User: The target is a putative Se/S carrier protein-like domain-containing protein from Clostridium, possibly just one domain of it.

Target sequence: MKFKYLVVLVSNNHSTLLYKNLLRKGCEIDLISAPSNISRGCAKAIRFNESDTAIVVQEIKNNKIIVKGIYRIVNENNSISYVPV

Starting nanobody: QLQLVESGGGLVQAGGSMRLSCAASGSFSVIKMGWHRQAPGKQRELVAAIVLGLINYDDSVKGRFTISRDNTKNTVYLQMNSLKVEDTAVYYCAREVLFGGRLQDYWGQGTQVTVSS

Structure prediction before any mutation:
């Protein structure tokens, strides 16, 4: 699995803003529905790889984005889990 | 509230080595940890950082400085080798933590490093 981290956003506006800005910066990212055990409802999350961690964190800070959490993606025994960082 | 305590600074001759330590109190989701420095008359600049496990160095210190951490002591280190007079600065440790959904910065008070020729 290429993606190592997941950031879960509080609002769709923030998820769209962050996603667009990271794409503009050349990050390889994926916009998904937040995993149900982390957030119920319509929350969105962005998966990103380890090489982009500094860019992602800086964009969250620069745009004052409110996040529900940041998680490491752990794939063990063909099961994906999310561990809060 | 997170508190950062730096130690290890002082006077060292050019070519020498020094190790800075930064101990933190409190348990927070730490997103970024690192070291910055501010030389007289200059702006504070990043020296080395760990961002979600990815290590980055300023080009001026690559190969000479090493950042590391000891999670059991909640401490971040900066090993400085082959020191130069231009490394003279106040060194600050810093952390970015996730608190209340926002990234928040915490800074140490700084420790002076003076490299004499």
């Amino acid at each position: 699995m290429k993606f190592k981290y997941l950031v879960v956003l509080v609002s769709n506006n923030h998820s769209t803003l962050l996603y667009k800005n990271l794409l503009r910066k050349g990050c390889e990212i994926d916009l998904i529905s937040a995993p149900s055990n982390i957030s119920r409802g319509c929350a969105k999350a962005i998966r990103f790889n380890e090489s982009d961690t500094a860019i992602v964190v800086q964009e969250i800070k620069n745009n004052k984005i409110i996040v529900k959490g940041i998680y490491r993606i752990v794939n063990e025994n063909n099961s994906i889990s999310y561990v809060p960082v | 509230q997170l508190q950062l305590v730096e130690s290890g600074g002082g006077l060292v001759q050019a070519g020498g080595s020094m190790r800075l330590s930064c101990a933190a109190s409190g348990s927070f989701s730490v997103i970024k940890m690192g070291w910055h420095r501010q030389a007289p008359g200059k702006q504070r600049e990043l020296v080395a950082a760990i961002v979600l496990g990815l290590i980055n160095y300023d080009d001026s210190v690559k190969g000479r400085f090493t950042i590391s951490r000891d999670n059991t002591k909640n401490t971040v280190y900066l090993q400085m080798n082959s020191l130069k007079v231009e490394d003279t600065a106040v060194y600050y440790c810093a952390r970015e933590v996730l608190f209340g959904g926002r990234l928040q910065d915490y800074w140490g008070q700084g420790t002076q490093v003076t490299v004499s020729s």

What is its site like?

Advisor: It is a largely hydrophobic surface spanning helix, strands and loops, with charges at target Glu50 and Lys61. All structures and outcomes here are model predictions, not measurements. Both chains are numbered sequentially, without an antibody scheme. Every mutation is in the nanobody, and each variant is compared with the parent, the best design so far.

User: What do Leu98 to Lys and Gly101 to Val do in CDR3?

Advisor: Predicted affinity falls sharply. Leu98 rests on target Val67 and Gly69, and Gly101 forms a backbone hydrogen bond with that valine. The variant cannot be placed reliably, perhaps because lysine brings charge onto a nonpolar patch.

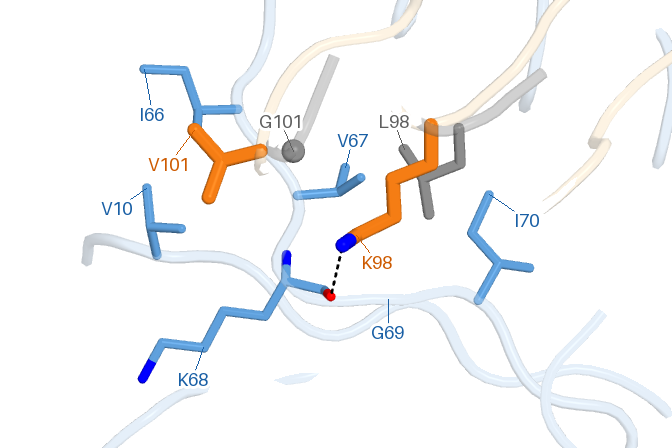
Leu98 to Lys and Gly101 to Val near target Val67 and Gly69, with old side chains gray, new ones orange and target residues blue. Here and below, any dashes link polar atoms that lie close in one sampled model; the discussion ignores those that don't recur across predictions.

User: And Leu52 to Tyr, Gly101 to Pro and Arg102 to Gly?

Advisor: A large predicted loss follows, with no dependable binding mode. Leu52, in CDR2, nestles among target Tyr5, Phe48, Thr53 and Val85, where tyrosine may be too bulky. Glycine also removes the side chain that covers target Ile66.

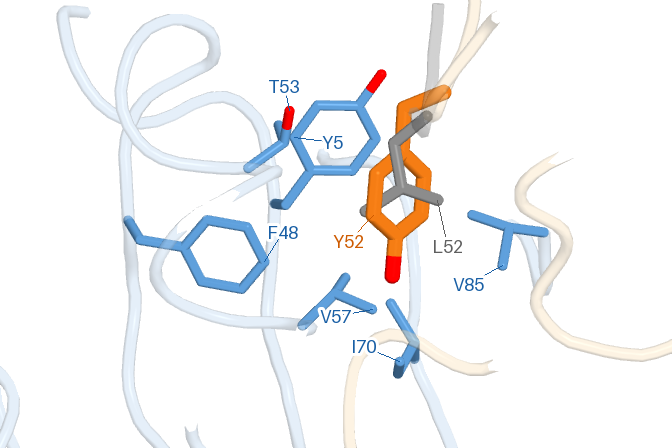
Leu52 to Tyr, overlaid on the parent's pose, near target Tyr5 and Phe48.

User: What about Leu52 to Gln with Gly101 to Leu?

Advisor: Computed binding goes far down, and the pose becomes uncertain. Polar glutamine probably suits Leu52's hydrophobic pocket poorly, though either mutation could contribute.

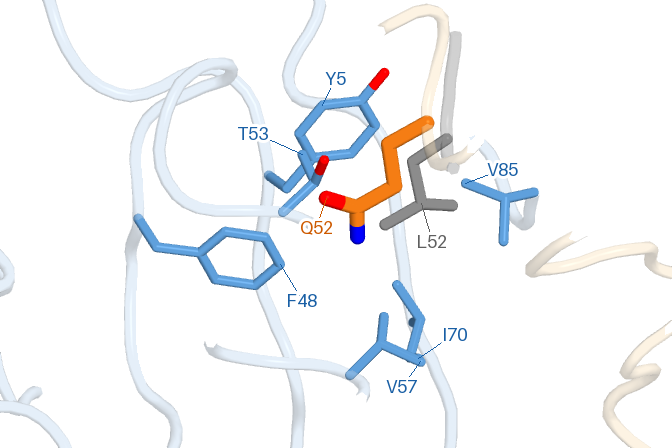
Leu52 to Gln, overlaid on the parent's pose, near target Tyr5 and Phe48.

User: Leu54 to Asn and Asp105 to Trp?

Advisor: The variant ranks lower. Leu54 lies against target Ser51, which asparagine only grazes. Tryptophan cannot keep Asp105's salt bridge to target Lys61, and nanobody Leu103 loses target Val57.

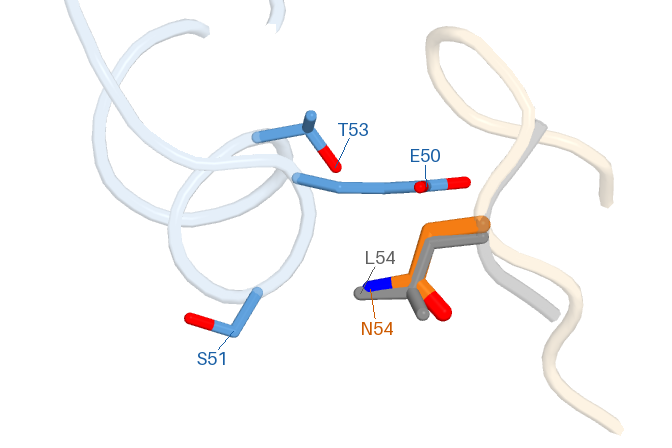
Leu54 to Asn beside target Glu50, Ser51 and Thr53.

User: How about Val51 to Leu, Gly53 to Ile and Leu54 to Tyr?

Advisor: They are predicted to destabilize the complex greatly. Ile53 gains contact with target Glu50, but Tyr54 has no steady partner, and nanobody positions 51 and 52 lose their backbone hydrogen bonds to target Thr53 and Tyr5. The extra bulk may displace CDR2.

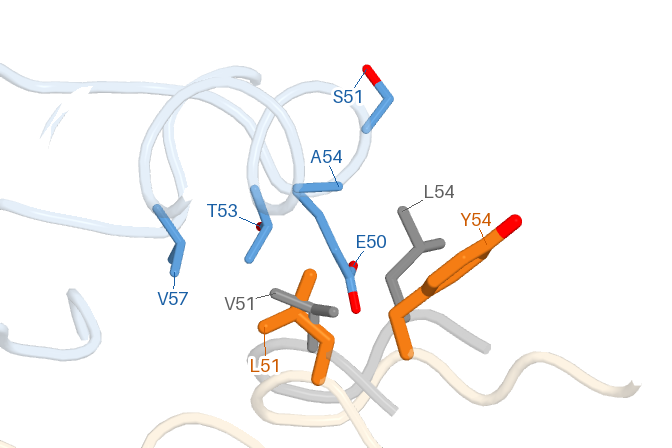
Val51 to Leu and Leu54 to Tyr near target Ser51, Thr53 and Val57.

User: Leu52 to Tyr with Arg102 to Phe?

Advisor: Predicted affinity falls steeply. No trustworthy pose replaces the parent's packing around target Phe48 and Ile66. All three variants replacing Leu52 behave this way, suggesting that leucine matters, although none changes it alone.

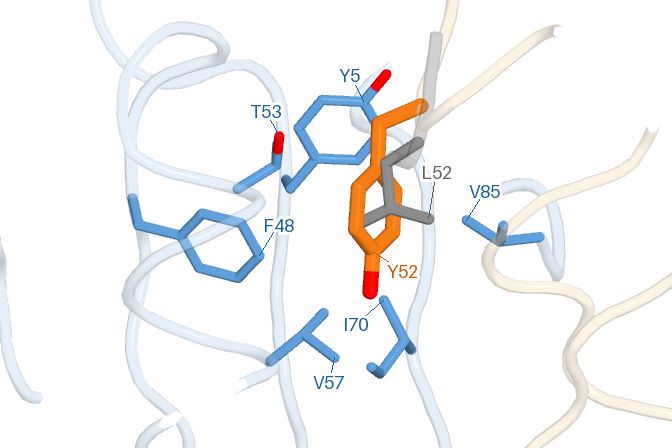
Leu52 to Tyr among target Tyr5, Phe48 and Val85.

User: Val51 to His, Leu98 to Trp and Leu103 to Phe?

Advisor: This ranks far lower and has no reliable placement. The original aliphatic side chains cover target Ala54, Val57, Ile60 and Val67, and three rings may not fit there.

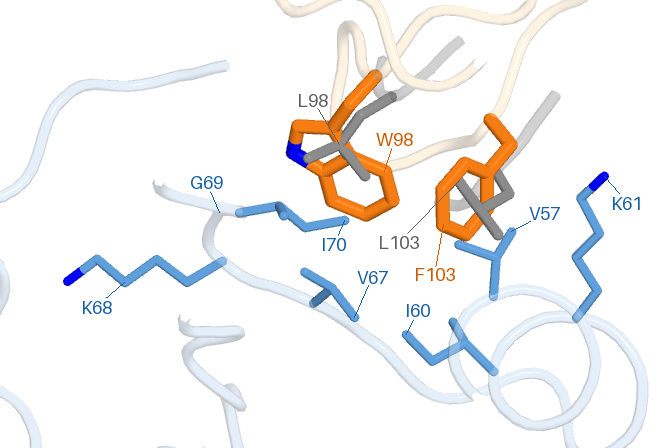
Leu103 to Phe and Leu98 to Trp near target Ile60 and Val67.

User: What comes of Ser29 to Lys, Ile31 to Val and Gly101 to Pro?

Advisor: Computed binding goes down. In CDR1, position 29 still skims target Val85 and position 31 still meets target Val57. Proline keeps the backbone bond and adds contact with target Ile66, so the contacts leave the loss unexplained.

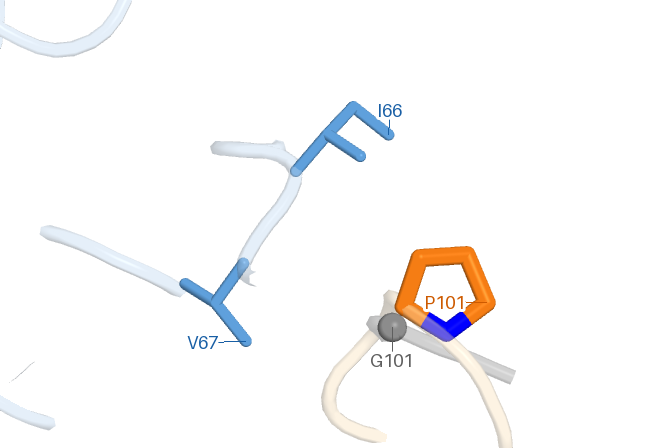
Gly101 to Pro beside target Ile66 and Val67.

User: Ser29 to Pro and Leu54 to Lys?

Advisor: Predicted affinity rises, and this becomes the parent. Position 54 shifts its packing from target Ser51 to Glu50, whose negative charge may suit lysine. Proline, like serine, hardly reaches target Val85 but could stiffen CDR1. Either mutation may be responsible.

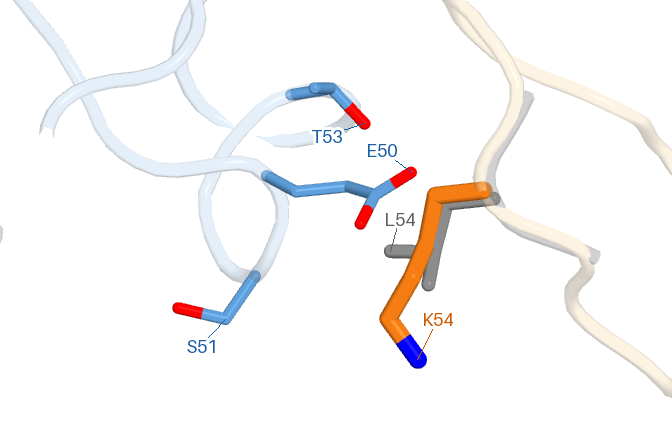
Leu54 to Lys near target Glu50 and Ser51.

User: Gly101 to Leu with Asp105 to Glu?

Advisor: The result is a predicted loss. Leucine adds packing on target Ile66, and both the backbone bond and the salt bridge survive. Nanobody Leu98 loses target Gly69, but the cause is unclear.

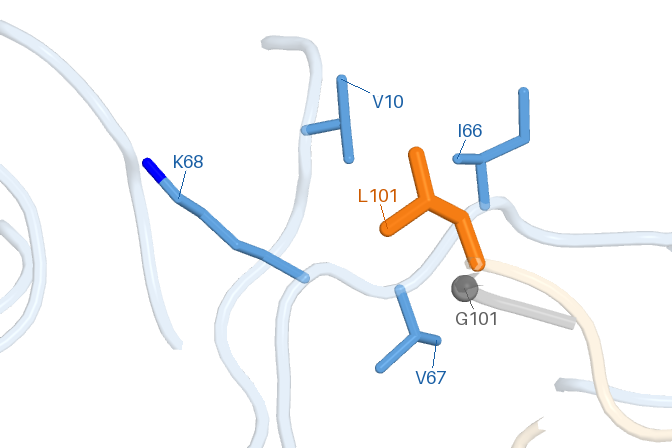
Gly101 to Leu beside target Ile66 and Val67.

User: Lys32 to Tyr, Gly101 to Leu and Leu103 to Ile?

Advisor: Computed binding goes down sharply. Leu101 gains packing on target Ile66 and Val67, while Ile103 keeps target Ile60 and Lys61 but loses Val57. Position 32 has no steady contact either way. These small shifts hardly explain the drop.

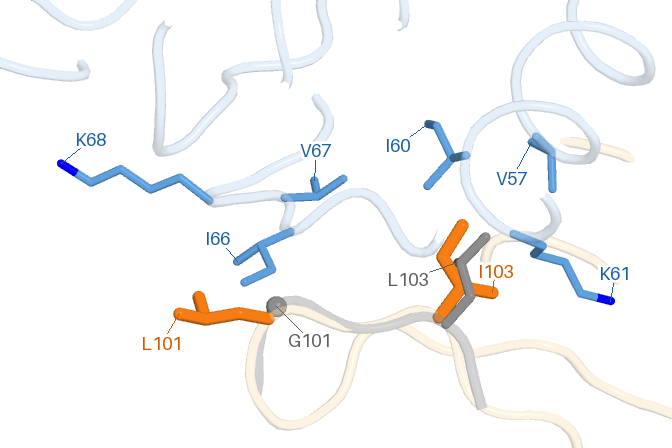
Gly101 to Leu and Leu103 to Ile near target Val57, Ile60 and Ile66.

User: What about Ile31 to Asp and Arg102 to Gly?

Advisor: The variant ranks far lower, and its pose is uncertain. In this parent, Ile31 touches target Val57 and Ile70, where burying a carboxylate is probably costly. Glycine also gives up Arg102's packing on target Ile66.

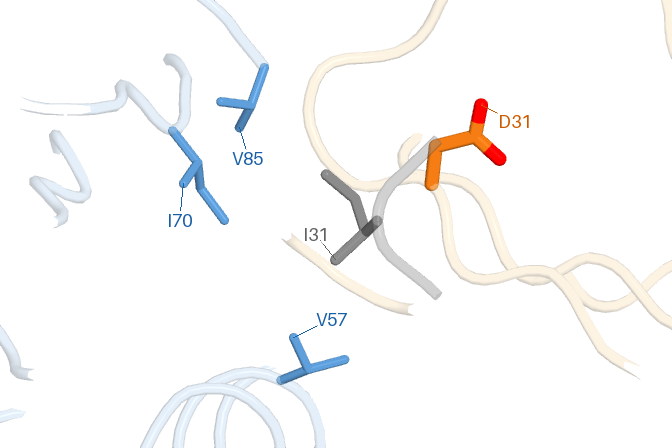
Ile31 to Asp near target Val57 and Ile70.

User: Lys54 to Gln, Asn56 to Trp and Gly101 to Phe?

Advisor: Predicted affinity falls. Gln54 trades contact with target Glu50 for hydrogen bonds to target Ser51, Thr53 and Ala54, while Trp56 finds no lasting partner. Phe101 spreads over target Ile66 to Lys68 as nanobody Arg102 leaves that isoleucine. The new contacts apparently do not repay the lost ones.

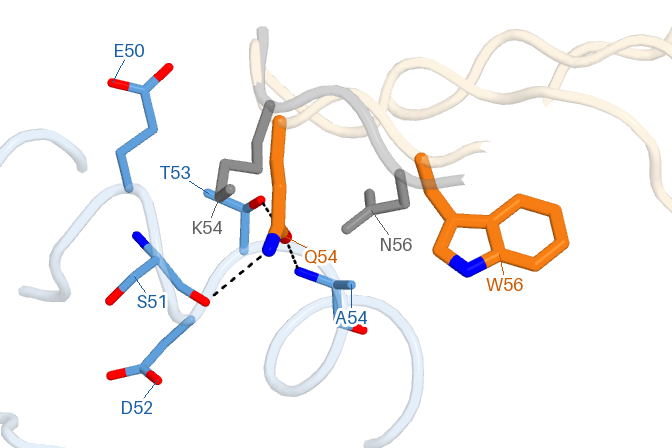
Lys54 to Gln and Asn56 to Trp near target Glu50, Thr53 and Ala54.

User: Ile31 to Tyr and Leu103 to Trp?

Advisor: The pair is predicted to destabilize the complex severely, leaving no credible pose. Both original residues lean on target Val57, and large rings may crowd that helix face.

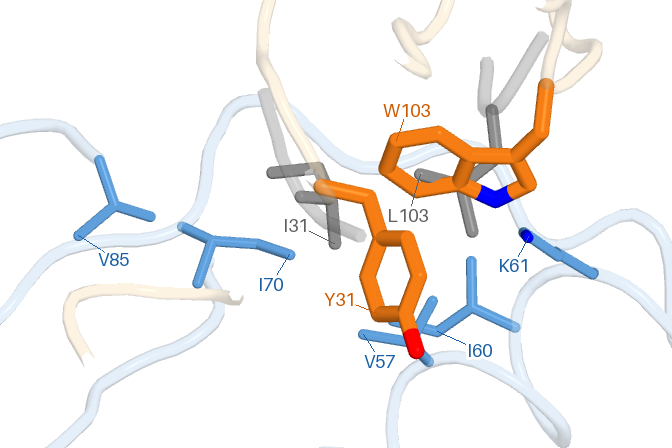
Leu103 to Trp and Ile31 to Tyr around target Val57, Ile60 and Ile70.

User: Ile31 to Phe, Arg102 to Gln and Asp105 to Glu?

Advisor: This ranks lower. Each new residue keeps its partners, but nanobody Val51 loses target Ala54 and nanobody Leu98 loses target Gly69. The larger ring may nudge neighboring loops.

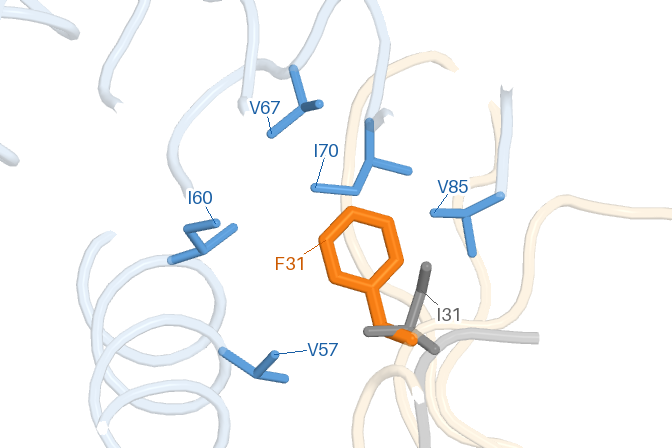
Ile31 to Phe near target Val57 and Ile70.

User: Met33 to Asp, Glu96 to Asp and Gly101 to Leu?

Advisor: Computed binding is about level, so the parent stays. Position 33 remains without steady contact. Asp96 keeps the salt bridge to target Lys61 and adds packing, and Leu101 takes over target Ile66 from Arg102. Losses, including nanobody Asp105's salt bridge, may offset these additions.

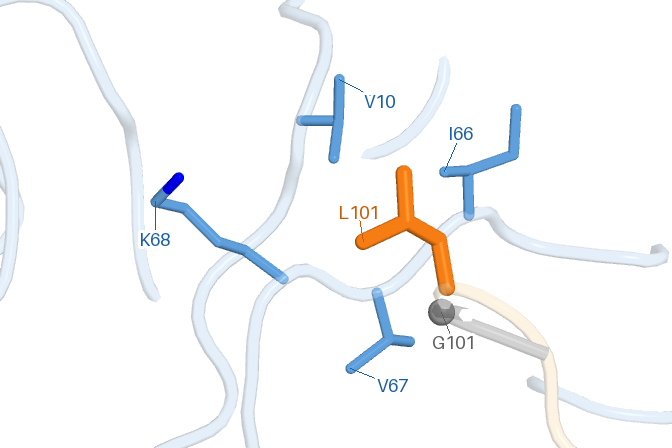
Gly101 to Leu near target Ile66 and Val67.

User: Glu96 to Asp, Leu103 to Ile and Asp105 to Glu?

Advisor: Together they bring a predicted gain and are carried forward. Both acids still pair with target Lys61, and Asp96 also packs against it. Ile103 holds target Ile60 and Lys61 but releases Val57, and Leu98 loses target Gly69. Each mutation has appeared in a variant that does not improve, so their combined fit around the lysine may be what helps.

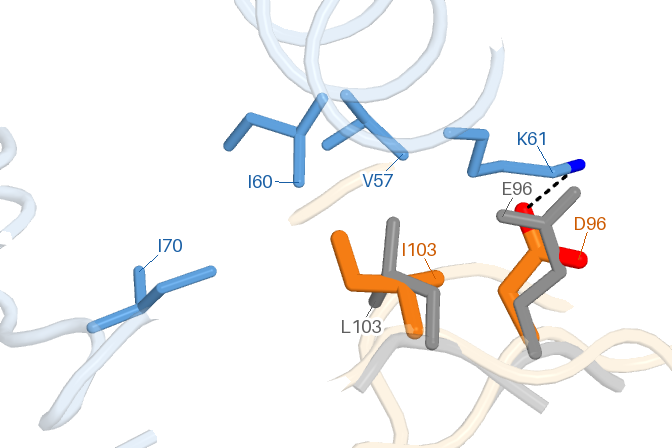
Leu103 to Ile and Glu96 to Asp near target Ile60 and Lys61.

User: Lys32 to Tyr, Asn56 to Ser and Gly101 to Leu?

Advisor: Predicted affinity falls. Positions 32 and 56 lack steady contacts before and after, while Leu101 adds packing on target Ile66 and Val67. Elsewhere in the nanobody, Ile31 gains target Ile70, but Val51 loses target Ala54 and Arg102 loses target Ile66.

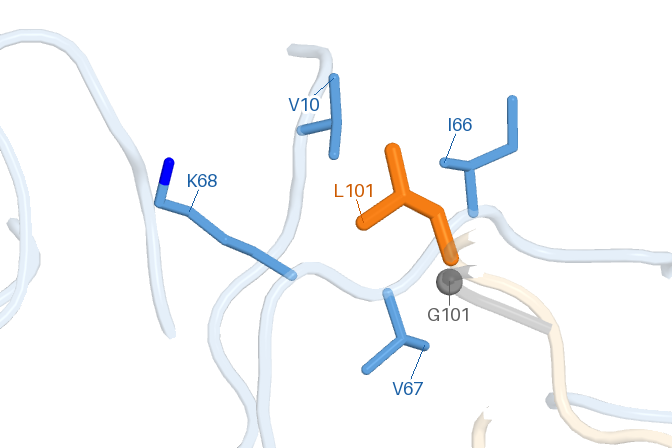
Gly101 to Leu alongside target Ile66, Val67 and Lys68.

User: And just Asn56 to Ser with Gly101 to Leu?

Advisor: It ranks about the same, and the parent stays. Ser56 stays off the target, and Leu101 again gains target Ile66 as Arg102 loses it, perhaps an even trade. The previous variant differs only by Lys32 to Tyr, which implicates that mutation in its loss, presumably indirectly.

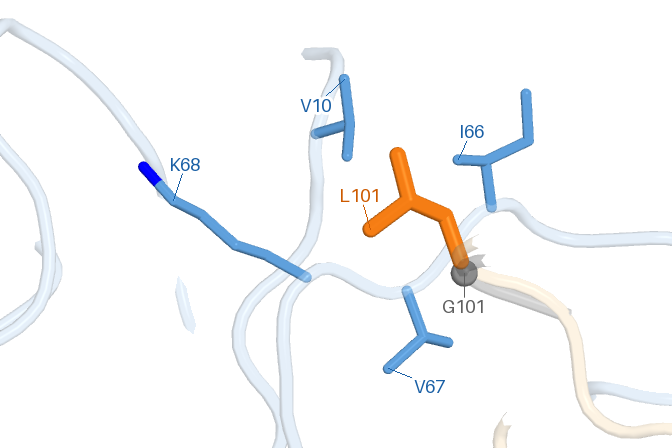
Gly101 to Leu next to target Ile66 and Val67.

User: Which design is best overall?

Advisor: The one carrying Ser29 to Pro, Leu54 to Lys, Glu96 to Asp, Leu103 to Ile and Asp105 to Glu. It ranks far higher than the start, with a confidently predicted interface.

Final sequence: QLQLVESGGGLVQAGGSMRLSCAASGSFPVIKMGWHRQAPGKQRELVAAIVLGKINYDDSVKGRFTISRDNTKNTVYLQMNSLKVEDTAVYYCARDVLFGGRIQEYWGQGTQVTVSS

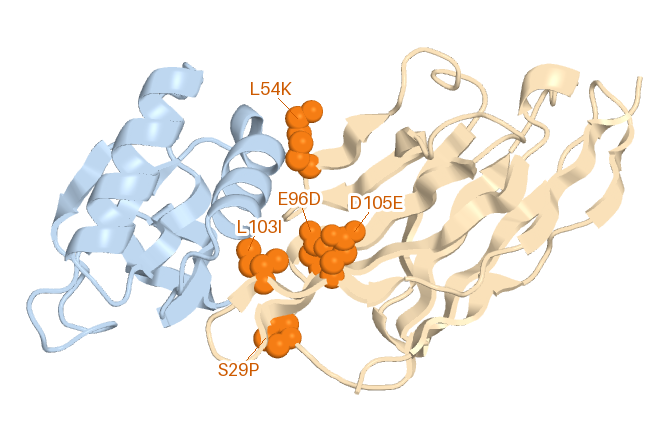
The whole final complex, with the target pale blue, the nanobody pale orange and side chains that differ from the start as orange spheres.

User: What does this target want from a binder?

Advisor: The predictions favor moderately sized aliphatic side chains in the core: Ile31 and Val51 on target Val57, Leu52 by target Tyr5 and Phe48, Leu98 on target Val67, and Ile103 on target Ile60. Backbone hydrogen bonds join nanobody positions 51, 52 and 101 to target Thr53, Tyr5 and Val67, and Arg102 covers target Ile66.

Around that core they favor complementary charge, with Lys54 by target Glu50, and Asp96 and Glu105 on target Lys61. These gains come in groups, so no single mutation earns the credit.

They disfavor rings, charges or polar groups in the core, and tyrosine at nanobody position 32. Enlarging Gly101 can add contacts, but no variant that does so improves predicted binding.